The target is a NusB/RsmB/TIM44 domain-containing protein from a Candidatus Aminicenantes bacterium.

Target sequence: MFRIKYSREVALKLLYLIDANHIVDADPGELLQENAVFFKGLNDVESGYVFKILEQILASRNEIDEAISDRLIGWRFSRLNVIERNLLRLGVAESRFNDQRAVIIDDIVRMAKKYGDLDSFRIVNAVLDKVIP

Starting nanobody binder, numbered sequentially along the chain: QVQLQESGGGLVQPGGSLRLSCAASGRTSVYRYMSWFRQAPGKEREFVATARLSDGSTFYADSVQGRFTVSRDNAKNTVYLQMNSLKPEDTAVYYCAIGLGYGEEWGYSYWGQGTQVTVSS

A model of the two together, with the target as the first chain:
């Protein structure tokens, strides 16, 4: 059984942790070992999914952030809160290896409604619609 | 960082056997599976078989079940694919991969360069 929505939630939690603690040059394998508790409730397929998202973002953070920034109209990247920017990163990274664009965007918008500010889902939806081909 | 090196490919007649090897070096302790994939000309790469590194459990694609056996040598960080009763449709480049998940390509972090297996009369 593959709980892909739960895998996305675990990925967001890890991305939040990395961002909030200003972890810049993290090795994905070390992060996995240091944060093994987040993976404890995941089966191997789910753990691999979370780890792939993490690897994509850590390898390409600047490229991903630039792609997001290029699609912000009237808004600077630095004004995105931690939840908003990491949901956008998650969506961009996942889209590189999962072609179910609409499903990805819908689920990330759900998480923006759950964890973000009142209008976070609108910003996240608008940017992902433009940045994910 | 992990490096994977496949070996053991070659030309073999239908019904023959080959044994592929995949040696892993580098930081492998994070990963849970070492697996074999193959890609025939004009086809997408497909899962063949895997070994779970913690307990040696094995899983196989239906097309190879009963003919192929995956095994490992813990001391050498090496996984083997014993291929018996080979058929022309087994002709492909065979890839070794290591990752946290198995089956789907996205579950793997590192891939070898591949080794050619040709089954032809």

All structures and binding changes here are computed predictions, not experimental observations.

## Candidate 1: Y33F and W106Y

Problem: Is the binder's Y33F/W106Y variant an improvement over the starting design for binding the target?

Solution: No, it is a large predicted step backward. In the starting design, CDR1's Y33 rests against target D44 and hydrogen-bonds to it, while CDR3's W106 covers target F2, V45, G48, Y49 and F97. The changes remove a hydroxyl and shrink a broad ring. The variant cannot be placed reliably on the target, and neither change can be singled out.

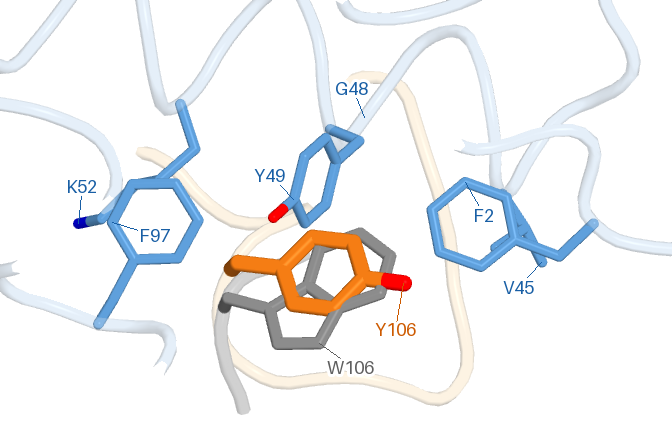
Binder W106Y near target F2, Y49 and F97, with the old side chain gray, the new one orange and target residues blue. In every panel, a dashed line is a polar contact in that particular model; a bond that most other predictions lack is treated as absent in the text.

## Candidate 2: Y33F and L100V

Problem: Would you expect Y33F with L100V to help this binder engage the target?

Solution: Yes, it should help greatly. Binder F33 stays against target D44 without the hydrogen bond. In CDR3, V100 meets the same helical patch as leucine did: target L32, S47, G48 and F51. Binder Y102 gains contact with target D44, while binder R32 loses its salt bridge to it. The shorter valine may let the loop settle closer, though its effect is not isolated. Both changes carry forward into the running best.

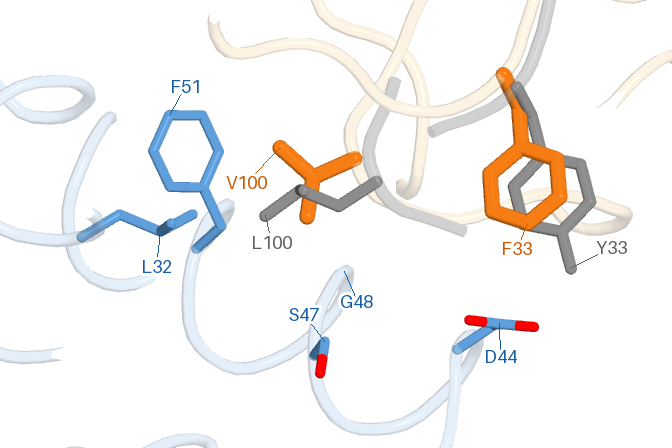
Binder L100V and Y33F beside target L32, D44, S47, G48 and F51.

## Candidate 3: R52K

Problem: True or false: the R52K variant binds the target less tightly than the running best does.

Solution: True, it is predicted to bind less tightly. Lysine keeps this CDR2 position's positive charge and its salt bridge with target D44. Elsewhere, binder R27 in CDR1 loses its salt bridge with target E30, which may account for the decline. The change is not kept.

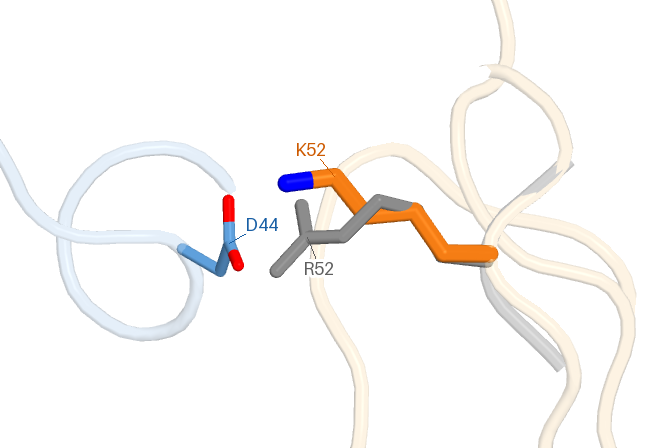
Binder R52K beside target D44.

## Candidate 4: R32L and W106A

Problem: Does R32L with W106A improve on the running best?

Solution: No, predicted binding is far worse. In the running best, binder R32 only grazes target L32 and S47, whereas binder W106 spreads across target F2, V45, G48, Y49, K52 and F97. Alanine cannot cover that surface, a plausible reason why no dependable complex emerges. Losing the arginine may also contribute.

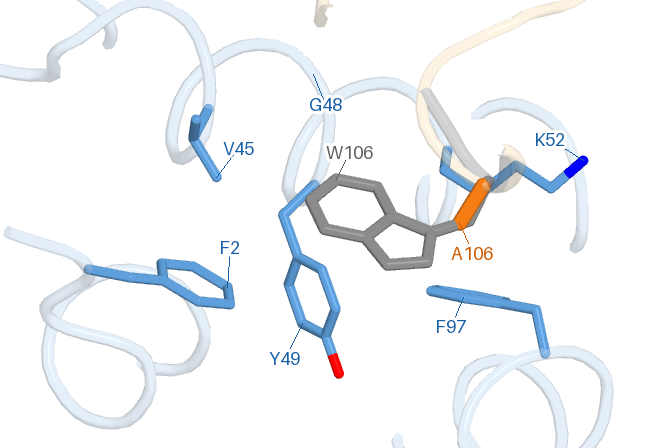
Binder W106A, overlaid on the earlier design's pose, near target F2, Y49 and F97.

## Candidate 5: Y31W, R32L and W106M

Problem: Would you expect Y31W, R32L and W106M together to help the binder engage the target?

Solution: No, they should hinder engagement severely. Tryptophan enlarges the CDR1 ring that lies against target F51, and leucine again removes a charge at the interface's edge. Methionine is hydrophobic but offers no flat face to target F2, Y49 and F97. The variant's position is uncertain, so the contacts cannot show which change matters.

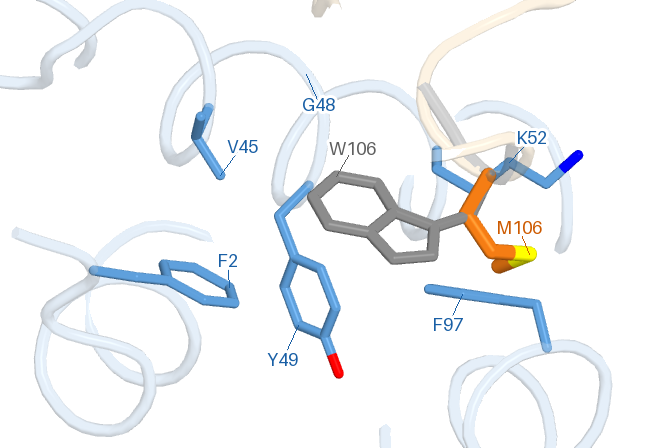
Binder W106M, overlaid on the earlier design's pose, near target F2, Y49 and F97.

## Candidate 6: R52K, W106Y and G107A

Problem: True or false: the R52K/W106Y/G107A variant binds less tightly than the running best.

Solution: False; it is predicted to bind more tightly. Binder K52 keeps the salt bridge with target D44. Binder Y106 holds on to target Y49, K52 and F97 but gives up F2, V45 and G48. Binder position 107 has no lasting target contact before or after, though alanine may stiffen CDR3. Binder R27 and V30 add close contact with target E30 and Q33, respectively.

R52K and W106Y each appeared in a poorer candidate, so context seems to matter, and no single change earns the credit. All three join the running best.

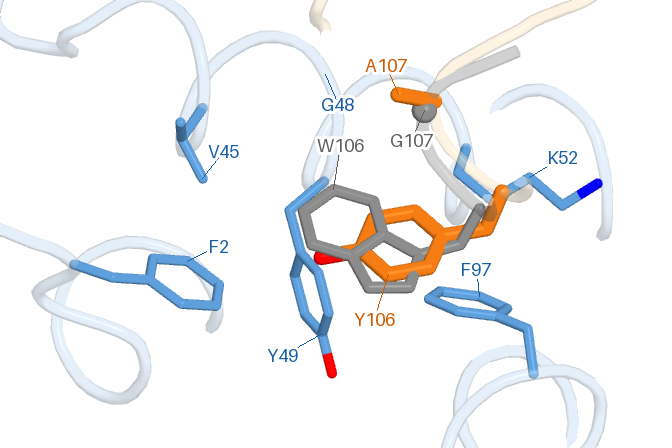
Binder W106Y and G107A near target F2, Y49, K52 and F97.

## Candidate 7: V30A

Problem: Is the V30A variant an improvement over the running best?

Solution: Yes, a predicted improvement. In CDR1, valine touches target G29, L32 and Q33, while alanine touches only G29 and Q33. Binder R27 also loses some close contact with target E30, though their salt bridge remains. These losses do not explain the gain; perhaps a methyl group sits more comfortably against the helix. V30A carries forward.

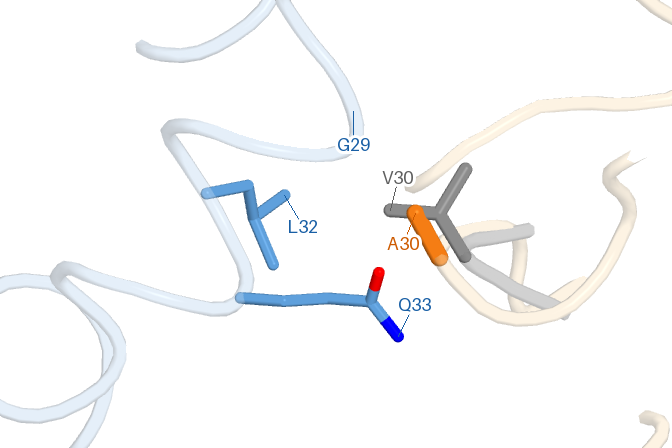
Binder V30A beside target G29, L32 and Q33.

## Candidate 8: F33V

Problem: Would you expect F33V to help this binder engage the target?

Solution: No, it should greatly hinder engagement. Binder F33 lies against target D44, and with valine there the binder finds no convincing placement. Both side chains are hydrophobic, so the ring's reach or shape probably matters, either for meeting the target or for supporting the binder's loops. The running best keeps F33.

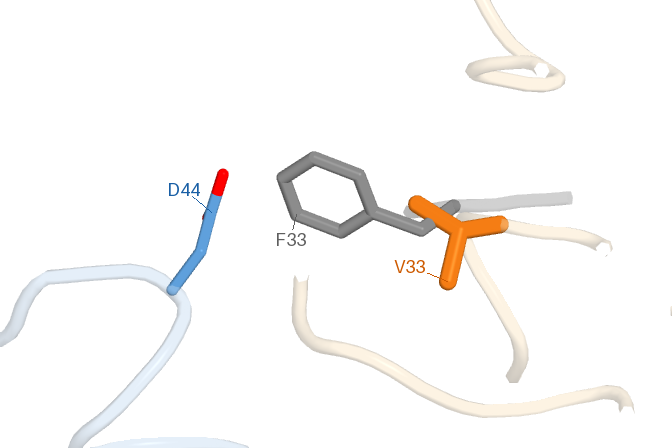
Binder F33V beside target D44.

## Candidate 9: F33Y, V100Y and Y106F

Problem: True or false: the F33Y/V100Y/Y106F variant binds less tightly than the running best.

Solution: True, its predicted binding is much weaker, despite several new contacts. Binder Y33 regains the hydrogen bond to target D44. Binder Y100 adds target G29 to valine's patch, and binder F106 trades target K52 for F2. Binder Y31 now hydrogen-bonds to target E55, and binder R32 lies against target D44 in a salt bridge.

However, binder R27 loses its salt bridge with target E30, binder S29 its hydrogen bond to target Q33, and binder A30 its contact with target G29. The bulky Y100 may push this stretch of CDR1 away, but the changes are not separated.

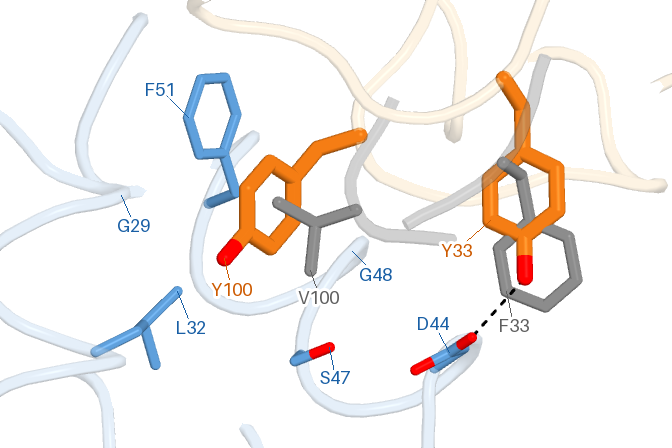
Binder V100Y and F33Y near target G29, L32, D44 and F51.

## Candidate 10: A30V and V100A

Problem: Does A30V with V100A improve on the running best?

Solution: No, it is a large step backward in the prediction. Binder A100 retains target F51 but loses L32, S47 and G48. Binder V30 touches target G29 but not Q33, and binder R32 forms a salt bridge with target D44. Alanine probably underfills the space at position 100, although A30V also reverses a favorable change.

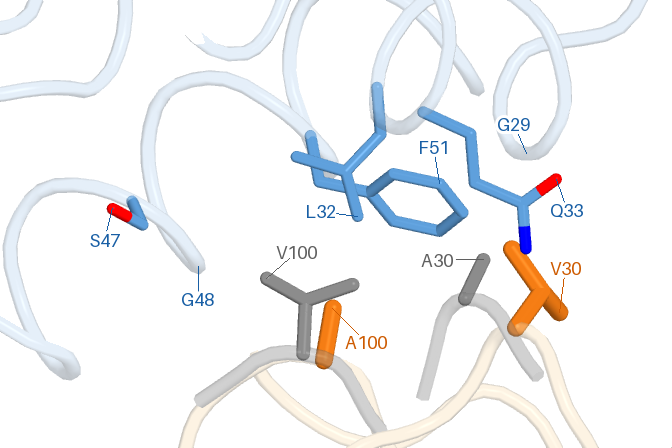
Binder V100A and A30V near target G29, L32, Q33 and F51.

## Candidate 11: Y31F

Problem: Would you expect Y31F to help the binder engage the target?

Solution: No, it should hinder engagement badly. Binder Y31 rests against target F51. Phenylalanine keeps the ring, yet the variant has no reliable bound arrangement. The hydroxyl makes no identified hydrogen bond to the target in the running best, so the contacts leave this result unexplained.

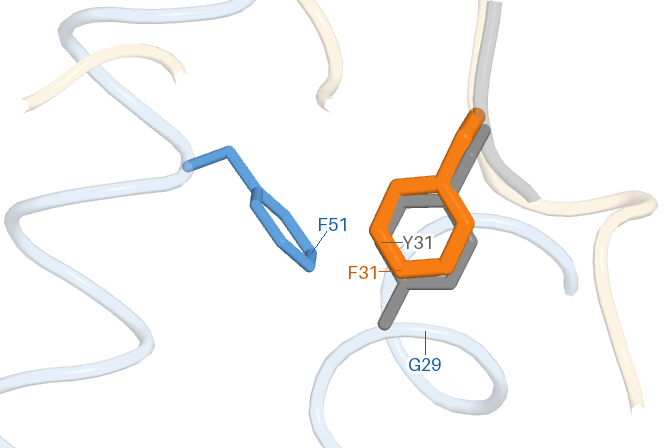
Binder Y31F, overlaid on the earlier design's pose, near target G29 and F51.

## Candidate 12: G101L

Problem: True or false: the G101L variant binds less tightly than the running best.

Solution: True, it is predicted to bind far less tightly. Binder G101 in CDR3 just brushes target D44 and G48, and with leucine no trustworthy complex is found. There may be no room for that side chain so near the helix, or the loop may need a backbone shape that glycine allows.

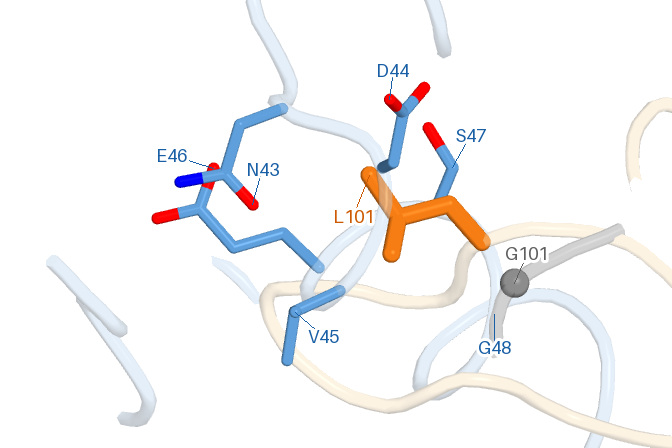
Binder G101L, overlaid on the earlier design's pose, beside target N43 through G48.

## Candidate 13: R32Q and S109Y

Problem: Is the R32Q/S109Y variant an improvement over the running best?

Solution: No, it is predicted to be far worse. In the running best, binder R32 hydrogen-bonds to target S47, and CDR3's S109 to target E55. Both replacements can donate hydrogen bonds, but glutamine is shorter than arginine and tyrosine much longer than serine. Either mismatch could explain why the variant cannot be positioned with confidence.

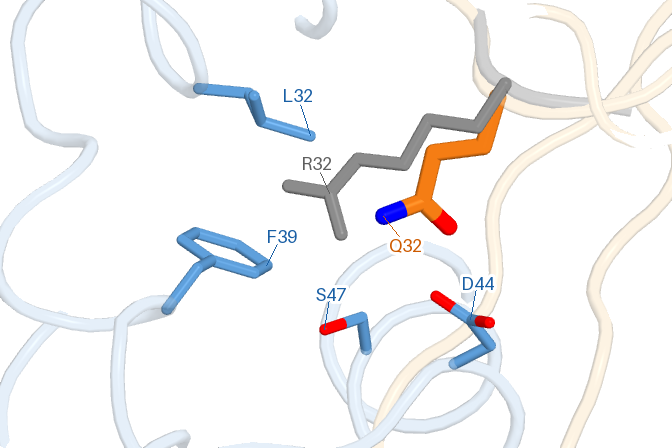
Binder R32Q, overlaid on the earlier design's pose, near target L32, F39, D44 and S47.

## Candidate 14: R27S and S109R

Problem: Would you expect R27S with S109R to help this binder engage the target?

Solution: No, it should be a major hindrance. R27S removes the binder's salt bridge with target E30. Arginine at binder position 109 could in principle pair with target E55, but may be too long for a spot where serine already reaches. No reliable placement emerges to distinguish these effects.

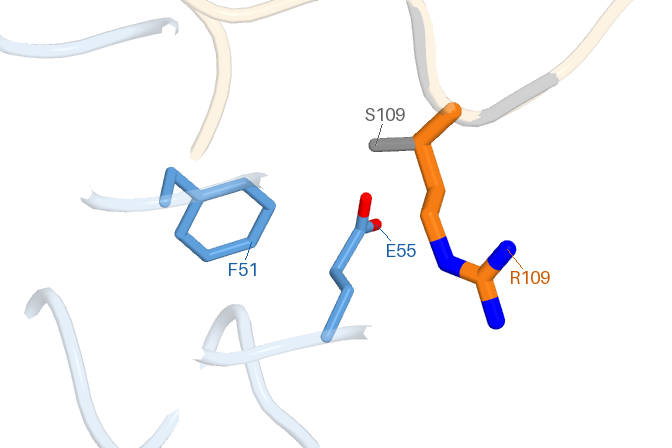
Binder S109R, overlaid on the earlier design's pose, near target F51 and E55.

## Candidate 15: Y106S and S109Y

Problem: True or false: the Y106S/S109Y variant binds less tightly than the running best.

Solution: True, predicted binding is much weaker. The swap takes the binder's ring away from target Y49, K52 and F97 and puts one where serine hydrogen-bonds to target E55. The bound arrangement becomes uncertain, perhaps because one site is left hollow and the other crowded.

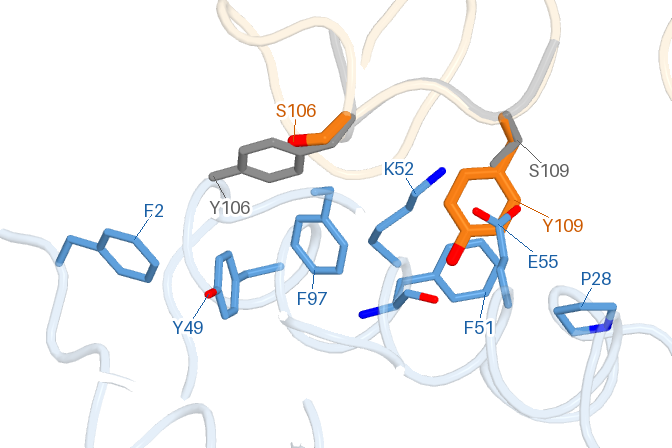
Binder S109Y and Y106S, overlaid on the earlier design's pose, near target Y49, F51, E55 and F97.

## What this target wants

The best design overall is candidate 7, carrying V30A, Y33F, R52K, L100V, W106Y and G107A. Its interface is confidently modelled, and its predicted binding is far better than the starting design's.

Final sequence: QVQLQESGGGLVQPGGSLRLSCAASGRTSAYRFMSWFRQAPGKEREFVATAKLSDGSTFYADSVQGRFTVSRDNAKNTVYLQMNSLKPEDTAVYYCAIGVGYGEEYAYSYWGQGTQVTVSS

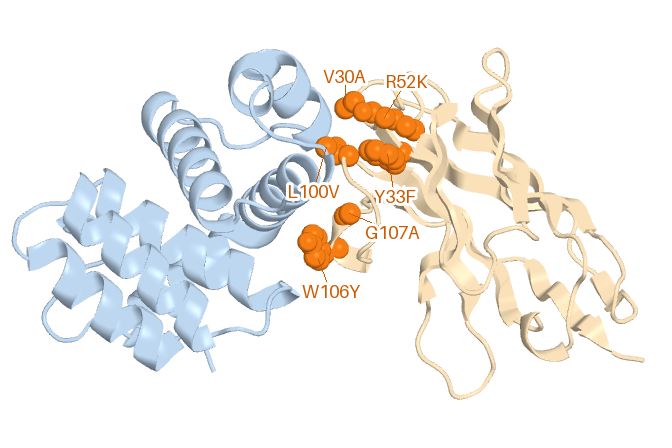
The final complex, with the target pale blue, the binder pale orange and side chains that differ from the start as orange spheres.

The predictions favor a compact, branched hydrophobic residue at binder position 100, against target L32, S47, G48 and F51, with glycine beside it at 101. They favor aromatic rings around it: binder Y31 against target F51, binder F33 and Y102 against target D44, and binder Y106 against target Y49, K52 and F97. A small residue suits binder position 30, next to target G29 and Q33.

Polar contacts complete the modelled interface. Positive binder residues R27 and K52 pair with target E30 and D44, while binder S29, R32 and S109 hydrogen-bond to target Q33, S47 and E55, respectively.

Single changes argue against valine at binder position 33, phenylalanine at 31 and leucine at 101. With less certainty, combined changes argue against alanine or tyrosine at 100, a nonaromatic residue at 106, a bulky one at 109, and replacing R27 or R32. Extra contacts alone are a poor guide: the predictions favor side chains sized to their sites.